The target is a DUF1893 domain-containing protein from Eubacteriales: MNNDIVTASQYLKDKGYTCVFCREDTMYSSTERGVKPLLDFIENGPNLRGFSAADKIVGKAAALLYVLLGVKEVYAPVMSETALYTLAHNGILPLCDCSVKSIRNRSGTGACPMEETVVDIDEPRQAVIAIQNKLNILKERRDEP

The starting design is a 70-residue minibinder: MSEKDREEIERLKRELRSQIERIHDSPELTKHFYFNPELVSDVILSSDDIDVLKMWVKKLEEVMKDWGIR

A model of the two together, with the target as the first chain:
Amino acid sequence: MNNDIVTASQYLKDKGYTCVFCREDTMYSSTERGVKPLLDFIENGPNLRGFSAADKIVGKAAALLYVLLGVKEVYAPVMSETALYTLAHNGILPLCDCSVKSIRNRSGTGACPMEETVVDIDEPRQAVIAIQNKLNILKERRDEP
Amino acid sequence: MSEKDREEIERLKRELRSQIERIHDSPELTKHFYFNPELVSDVILSSDDIDVLKMWVKKLEEVMKDWGIR
């Protein structure tokens, strides 16, 4: 069966990728964590319009980036409720194994910084700007004593 | 809003409800992934934009075709 979302989900699970894009015989992937690979694909990647995407975990921030990428459907084992809404509202079929109310930070003590950054943003280009600014702030904090 | 527009919106929403039900009731897709019919329905059927509704009718037709759902 030539079903792109099944293929993408299988590569995601079997190959250690953090995101996979499939359409027919074409595949792209990344092993980088967080939303960075999605930003890289938006800026410098191939045209992913109409691709099926699989991702390890999708919150609202990633969902808004998938809207800009123009994929037709997104699967993730874990997807936040706001991500499901965001994808569906923008015409992207959301598929998951389970949904959660929110994506937590790495320590589990609060909300993910990217999710906080986009909580009140619905326009994808505004989300890109806000996410890039937040990543620069987090990088500067790690580089300071 | 015209009476013609209102009738078209109602027709599109009836079709969308039928499509969502058929996908949810069919094991072809749902044995692989969770399809969240309440969320999808709430988002799609809250629209009164004919172009948005037509887009979803077409997208769900493609899903049913891709998965062999009648």

The site combines helices, strands and loops. A binder loop sets Phe33 against target Ile5, Val6, Ser9, Tyr75 and Leu95, while binder helix 3 meets target Leu84, Tyr85 and Ala88. Helix 4 runs past target Gly91, Leu93 and Lys72 toward the target's N terminus.

All structures and outcomes here come from computation, and none has been measured. Each variant is made from, and compared with, the best design so far, called the parent. Mutations are always in the binder, and target residues are labelled as such.

## Variant 1: Trp56→Met

Trp56, in helix 4, rests against target Ala88 and Gly91. Trp56→Met is expected to lower affinity for the target. Methionine retains only target Gly91, probably because a thin chain covers less surface than the indole ring. The parent is kept.

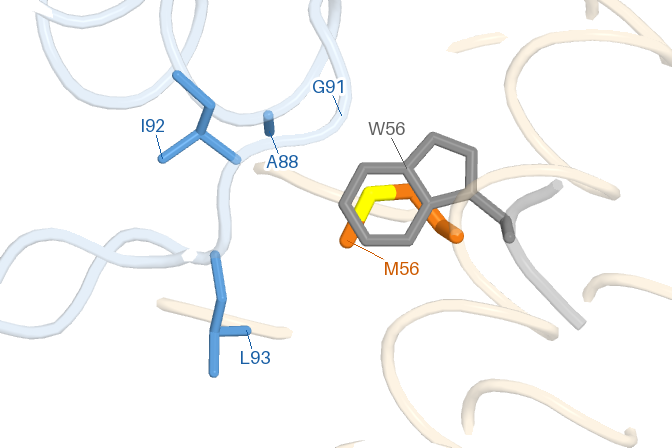
Trp56→Met beside target Ala88 and Gly91, with the old side chain gray, the new one orange and target residues blue. Only one of the repeated predictions is pictured each time, with dashes for its possible hydrogen bonds; the text goes by what most predictions agree on, which may be fewer bonds.

## Variant 2: Leu29→Val, Phe33→Tyr, Leu39→Arg

Leu29 in helix 2 grazes target Leu95, Phe33 occupies its largely nonpolar patch, and Leu39 in helix 3 touches target Leu84. In this variant, predicted recognition is about the same, and the parent stays. Val29 loses contact and Tyr33 keeps only target Ile5 and Leu95. However, Arg39 adds a salt bridge to target Glu81, and Phe35 settles against target Leu93 and Leu95, so gains may offset losses.

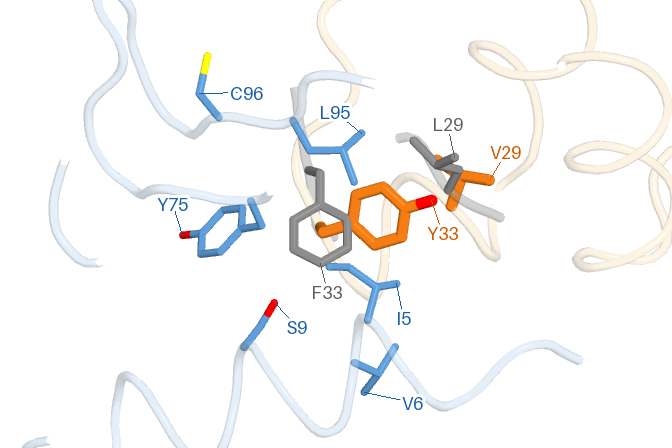
Phe33→Tyr and Leu29→Val near target Ile5, Tyr75 and Leu95.

## Variant 3: Lys4→Glu, Trp56→Met, Leu60→Phe

Lys4 in helix 1 and Leu60 in helix 4 make no lasting contact, whereas Trp56 covers target Ala88 and Gly91. According to the structural model, these mutations decrease binding. Phe60 reaches target Leu93, but Met56 holds only target Ala88, which Val43 loses. Removing the indole is again a likely cause.

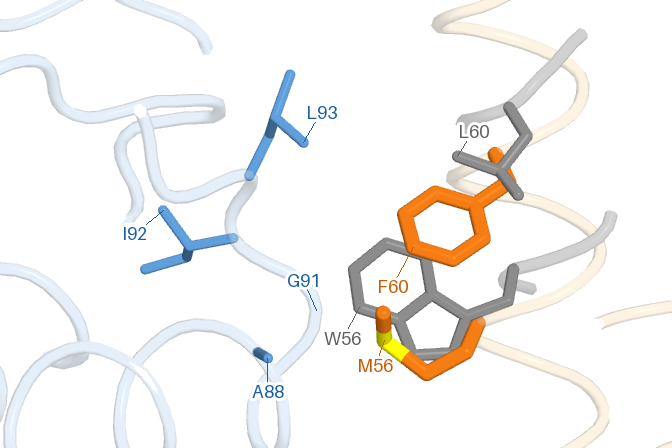
Trp56→Met and Leu60→Phe near target Ala88, Gly91 and Leu93.

## Variant 4: Lys59→Ala

Lys59, in helix 4, lies against target Gly91 and hydrogen-bonds to its backbone. After Lys59→Ala, the binder is predicted to lose affinity relative to the parent. No reliable binding arrangement emerges, but alanine lacks both the reach and the amino group for that bond.

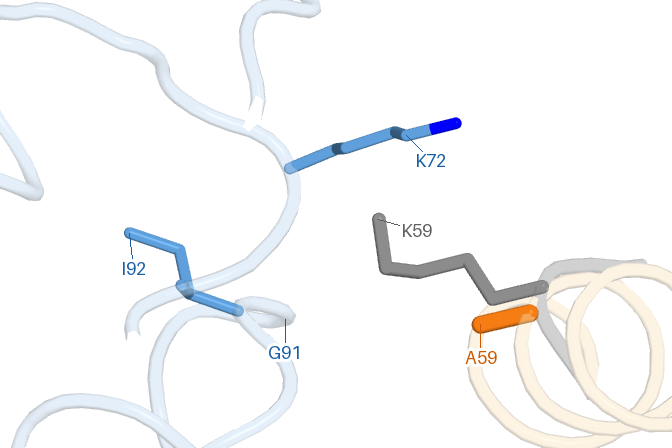
Lys59→Ala near target Lys72, Gly91 and Ile92.

## Variant 5: Asn36→Asp, Lys59→Leu, Asp66→Leu

Loop residue Asn36 has no stable contact, Lys59 bonds to target Gly91, and Asp66 in helix 4 forms a salt bridge with target Lys72. The mutations are expected to lower affinity greatly. The binder cannot be placed with confidence, and losing two polar links together may be why.

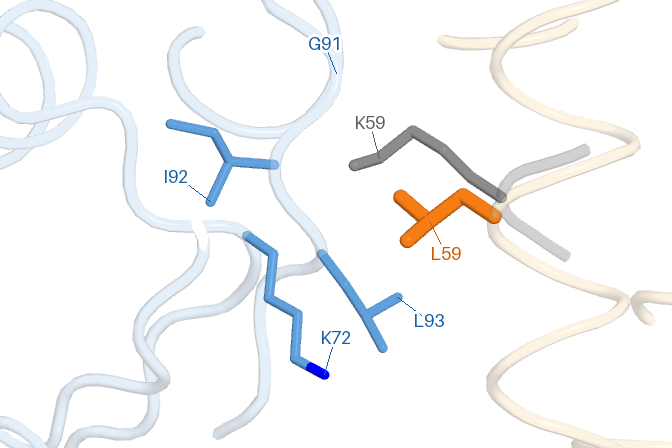
Lys59→Leu near target Lys72, Gly91 and Leu93.

## Variant 6: Lys59→Asp

Here an acid replaces the lysine that bonds to target Gly91. Predicted recognition is poorer, and the geometry of the complex is uncertain. Like alanine and leucine, aspartate offers no side-chain donor to a backbone carbonyl, which suggests that this bond matters.

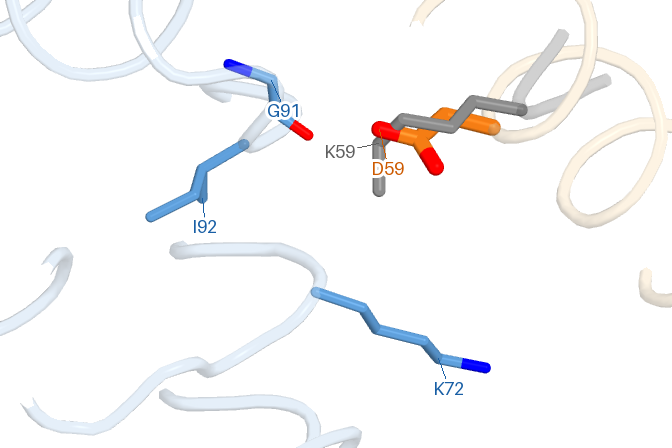
Lys59→Asp near target Lys72, Gly91 and Ile92.

## Variant 7: Phe33→Val, Lys59→Thr, Val63→Ile

Phe33 fills its patch, Lys59 bonds to target Gly91, and Val63 in helix 4 touches target Leu93. In the model, these mutations decrease binding. Ile63 preserves its contact, but Val33 misses target Ser9 and Tyr75, Thr59 loses the hydrogen bond, and Trp67 leaves target Asn3 and Val6. Either shortened side chain could be responsible.

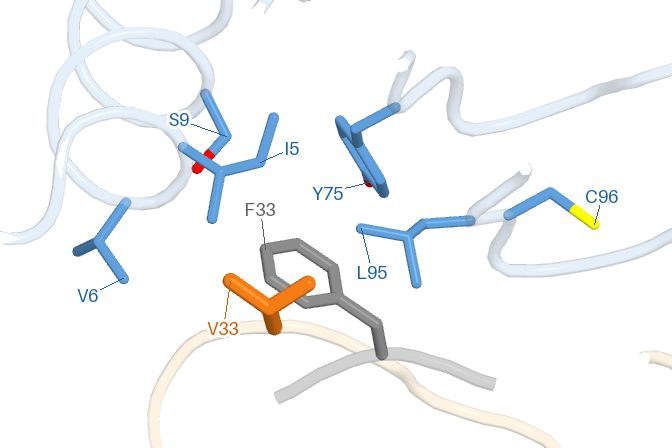
Phe33→Val among target Ile5, Val6, Ser9, Tyr75 and Leu95.

## Variant 8: Phe33→Leu, Leu39→Trp, Trp67→Ser

Phe33 and helix 4 residue Trp67 share target Ile5 and Val6, while Leu39 meets target Leu84. After these mutations, the binder shows a predicted loss in affinity. Its placement is unreliable, so contacts cannot explain the result, although removing two rings from one patch is plausibly costly.

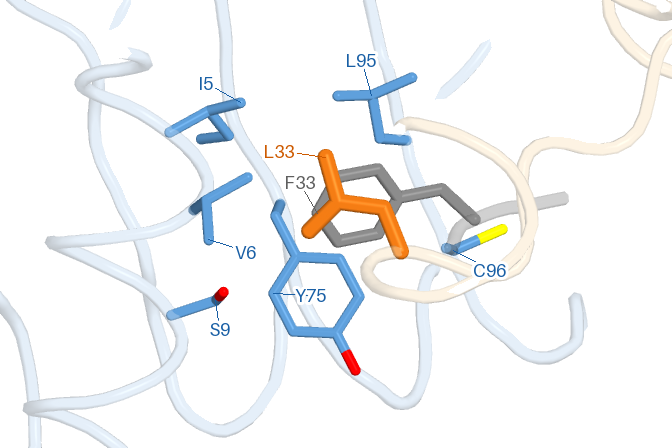
Phe33→Leu among target Ile5, Val6, Tyr75 and Leu95.

## Variant 9: Leu29→Ile, Phe35→Leu, Trp56→Arg

Leu29 and loop residue Phe35 brush target Leu95 and Leu93, respectively, and Trp56 covers target Ala88 and Gly91. The mutations are expected to lower affinity. The model gives no dependable complex, but arginine may be poorly suited to the uncharged surface beneath the indole.

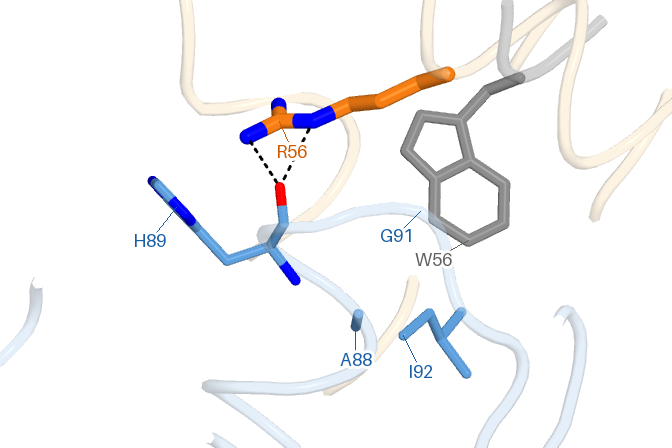
Trp56→Arg near target Ala88, His89 and Gly91.

## Variant 10: Phe35→Leu, Met55→Leu, Trp56→Tyr

Phe35 grazes target Leu93, and helix 4 neighbours Met55 and Trp56 both meet target Gly91. In this variant, computed recognition is poorer, so the starting design remains the parent. Leu35 contacts target Leu93 and Leu95, and Tyr56 hydrogen-bonds to the backbone of target Ala88 and Ile92. Yet Leu55 hardly reaches target Gly91, and Trp67 loses target Asn3. These mixed changes do not clearly explain the outcome.

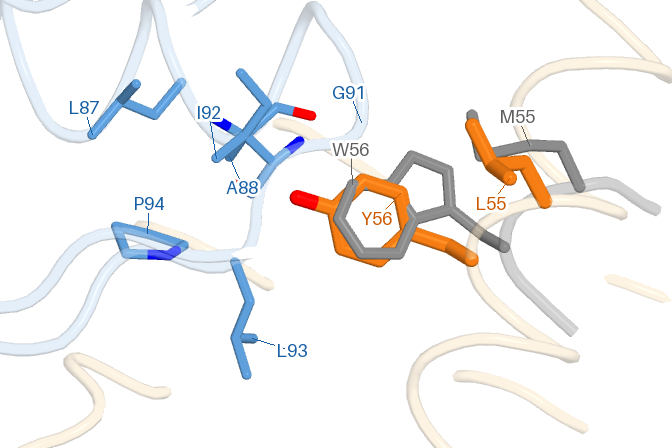
Trp56→Tyr and Met55→Leu near target Ala88, Gly91 and Ile92.

## Variant 11: Val52→His

Val52, in helix 4, has no lasting contact with the target. According to the model, Val52→His increases binding. The longer, polar histidine hydrogen-bonds to the backbone of target His89, probably extending the interface at its edge. This variant becomes the parent.

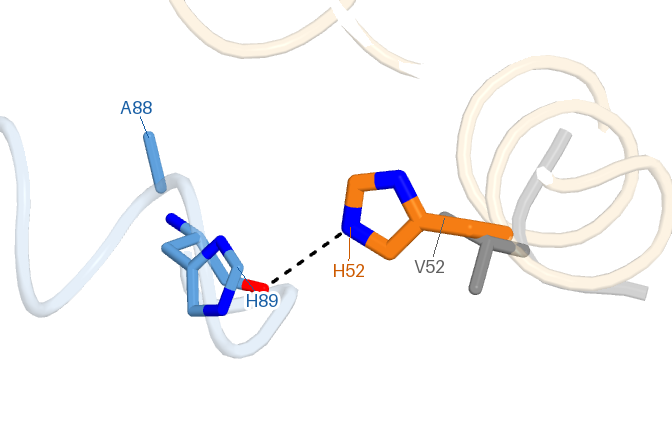
Val52→His beside target Ala88 and His89.

## Variant 12: Val40→Ile, Asp66→Lys, Trp67→Phe

In this parent, Val40 in helix 3 makes no stable contact, Asp66 only brushes target Met1, Asn3 and Lys72, and Trp67 touches target Asn3 and Val6. After the mutations, the binder shows a predicted gain in affinity, and all three are carried forward.

Ile40 reaches target Pro94, Phe67 adds target Ile5, and Trp56 gains target Ile92. Lys66 touches target Asn3 and forms a salt bridge with target Glu73, despite the like charge of target Lys72 nearby. Both nonpolar fit and charge pairing may contribute.

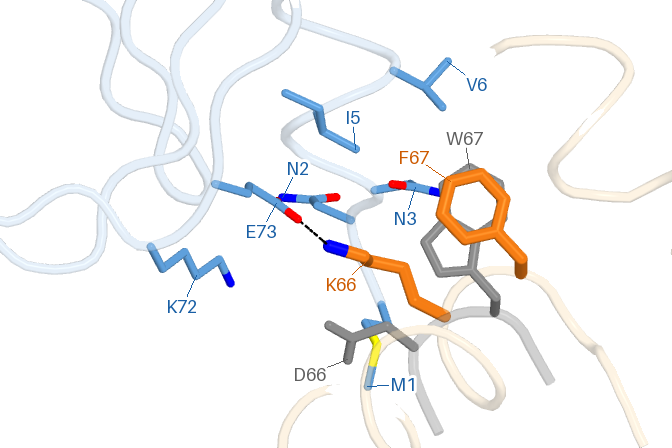
Asp66→Lys and Trp67→Phe near target Asn3, Ile5, Val6, Lys72 and Glu73.

## Variant 13: Tyr34→Trp, Asp42→Asn, Met55→Ile

Loop residue Tyr34 pairs backbones with target Cys96 and touches target Asp97. Asp42 in helix 3 has no steady partner, and Met55 meets target Gly91. The mutations are expected to lower affinity. Trp34 keeps the pairing and adds target Cys98, but Ile55 loses contact and Leu39 leaves target Glu81. The branched isoleucine may lack methionine's reach.

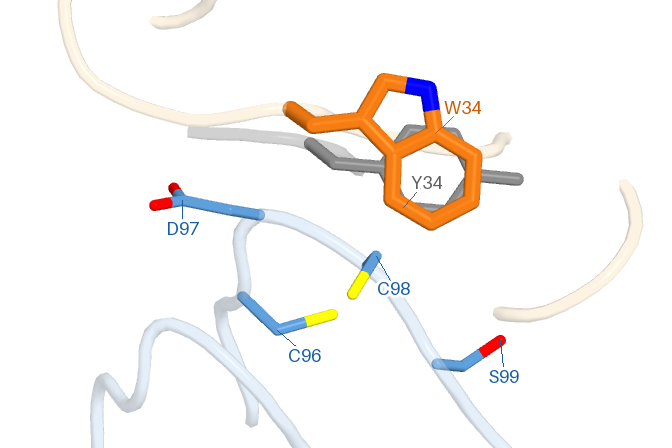
Tyr34→Trp beside target Cys96, Asp97 and Cys98.

## Variant 14: Phe33→Ile, Tyr34→Phe, Ile40→Arg

Phe33 and Tyr34 hold the loop against target Leu95 and Cys96, while Ile40 touches target Pro94. In this variant, predicted recognition is far poorer. The binder shifts: Ile33 disengages, Phe34 moves to target Gln10 and Lys13, Arg40 bonds to target Ser99, and Glu38 takes over the pairing with target Cys96. The new contacts apparently cannot replace the original fit.

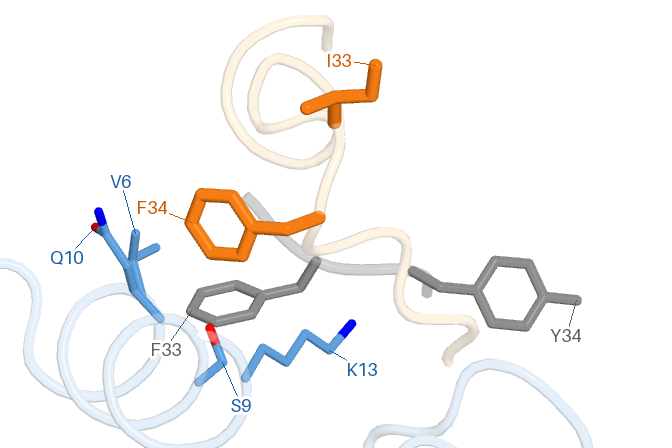
Tyr34→Phe and Phe33→Ile near target Val6, Ser9, Gln10 and Lys13, with the old binder laid onto the new pose.

## Variant 15: Phe33→Val

Phe33, which spans target Ile5, Val6, Ser9, Tyr75 and Leu95, now changes alone. In the model, Phe33→Val sharply decreases binding. Valine touches all of these except target Ser9, and Leu39 loses target Glu81. Touching the patch is probably not enough without a ring's bulk to fill it.

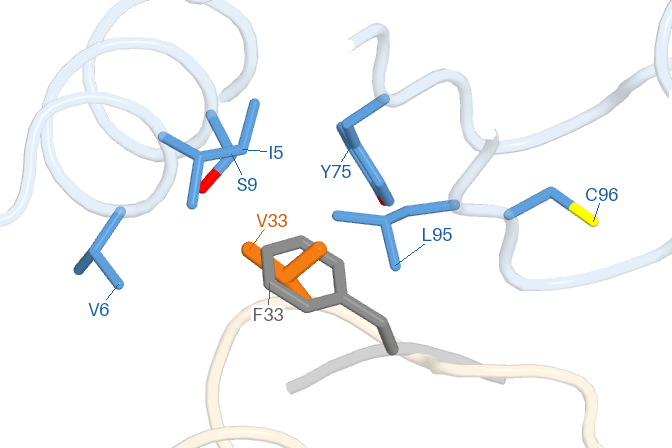
Phe33→Val among target Ile5, Val6, Ser9, Tyr75 and Leu95.

## Variant 16: Leu60→Phe

Leu60 lightly touches target Leu93. After Leu60→Phe, predicted affinity is on a par with that of the parent, which is kept. The ring also only grazes target Leu93, consistent with a peripheral position. Lys59 gains a bond to the backbone of target Lys72 without evident benefit.

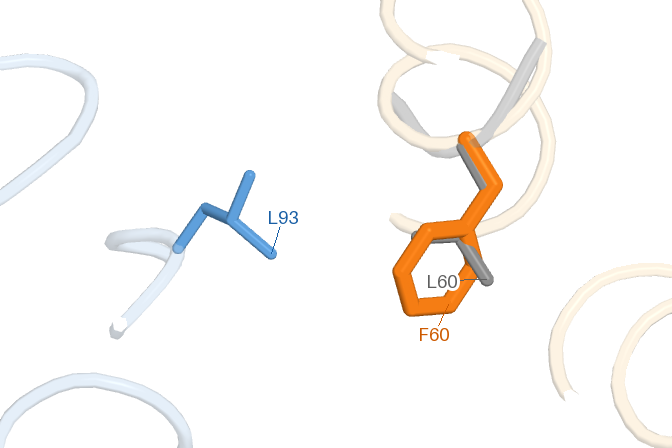
Leu60→Phe beside target Leu93.

## Variant 17: Met55→Thr, Trp56→Met, Lys65→Arg

In helix 4, Met55 meets target Gly91, Trp56 covers target Ala88, Gly91, Ile92 and Leu93, and Lys65 has no lasting contact. The mutations are expected to lower affinity greatly. Thr55 scarcely reaches target Gly91, which is also Met56's only remaining partner. Although His52 gains contact with target His89, Val43 loses target Ala88. Thinner coverage of this region is the likely cost.

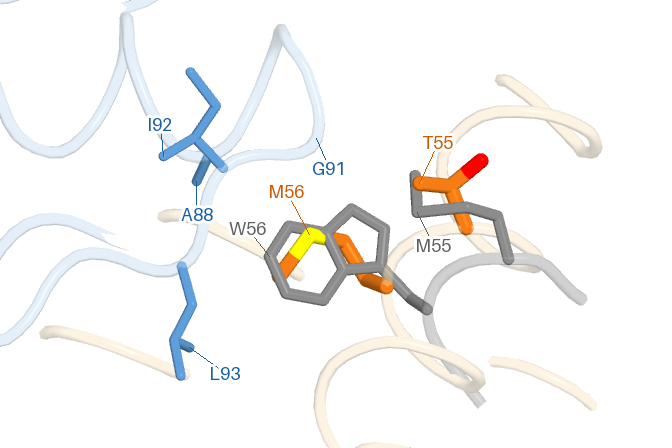
Trp56→Met and Met55→Thr near target Ala88, Gly91, Ile92 and Leu93.

## Variant 18: Tyr34→His, Asn36→Pro, Leu60→Phe

Tyr34 pairs with target Cys96, while Asn36 and Leu60 brush target Ser99 and Leu93, respectively. In this variant, predicted recognition is better, and it becomes the parent. His34 preserves the pairing, Pro36 rests on target Leu84, and Lys59 again bonds to the backbone of target Lys72. Because Leu60→Phe alone is neutral, the gain probably involves the loop mutations, perhaps through proline stiffening the loop, but their effects are not separated.

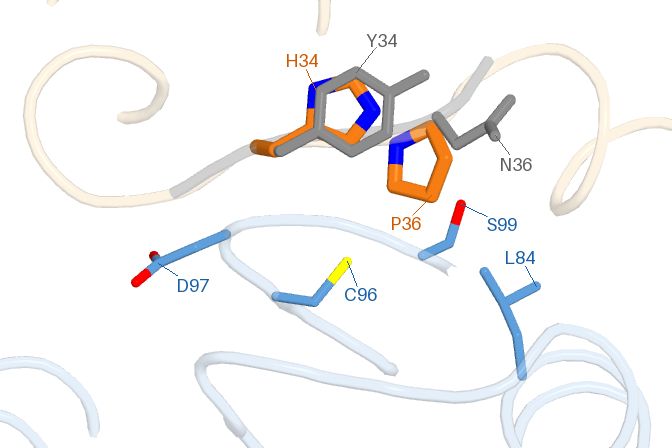
Tyr34→His and Asn36→Pro near target Leu84, Cys96, Asp97 and Ser99.

## Variant 19: Phe33→Glu

Phe33 still fills the patch around target Ile5, Tyr75 and Leu95. According to the model, Phe33→Glu greatly decreases binding, and the parent is kept. Glu33 merely skims target Leu95 and Cys96, and binder His32, Trp56 and Phe67 also lose interactions. Burying a carboxylate among nonpolar groups is probably too costly.

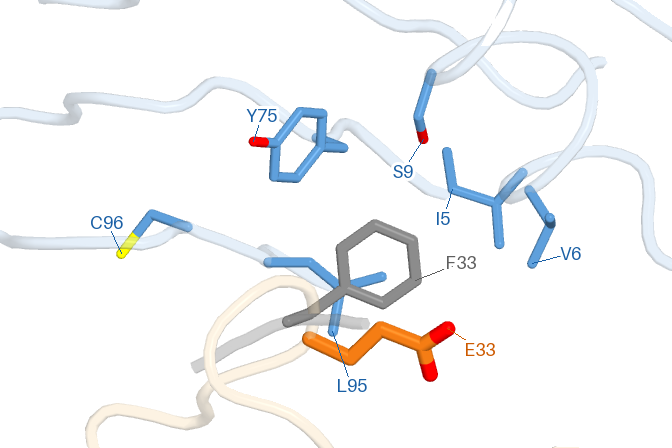
Phe33→Glu among target Ile5, Val6, Tyr75, Leu95 and Cys96.

## What the predictions favor

The best design is variant 18, predicted to bind far better than the start. It carries Tyr34→His, Asn36→Pro, Val40→Ile, Val52→His, Leu60→Phe, Asp66→Lys and Trp67→Phe.

Its sequence is: MSEKDREEIERLKRELRSQIERIHDSPELTKHFHFPPELISDVILSSDDIDHLKMWVKKFEEVMKKFGIR

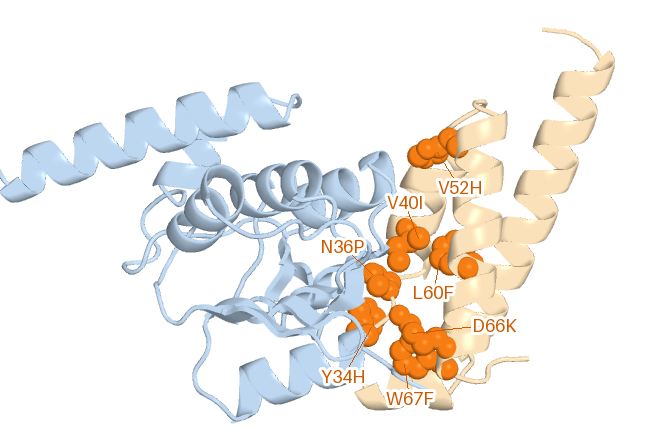
The final complex, with the target pale blue, the binder pale orange and side chains that differ from the start as orange spheres.

The predictions favor an interface built around three binder residues. Phe33 fills the patch between the target's first helix and its strands. Trp56, flanked by Met55, covers target Ala88 and Gly91 through Leu93 and bonds to the backbone of target Ala88. Lys59 supplies a long hydrogen-bond donor to the backbone of target Gly91 and Lys72.

Around these, the favored design keeps position 34 paired with target Cys96, a backbone bond compatible with several ring side chains. It sets nonpolar residues at 36, 40 and 67 against target Leu84, Pro94 and the first helix, respectively, and lysine at 66 near target Glu73, although these changes are supported only in groups. Histidine at 52 helps on its own, but its bond to target His89 is not evident in the final model.

The predictions argue against aliphatic or acidic residues at 33, shorter side chains at 59, and replacement of the indole at 56. Branched residues at 55 also appear only in poorer variants. Contacts added at the edges tend to pay off when the central residues stay in place.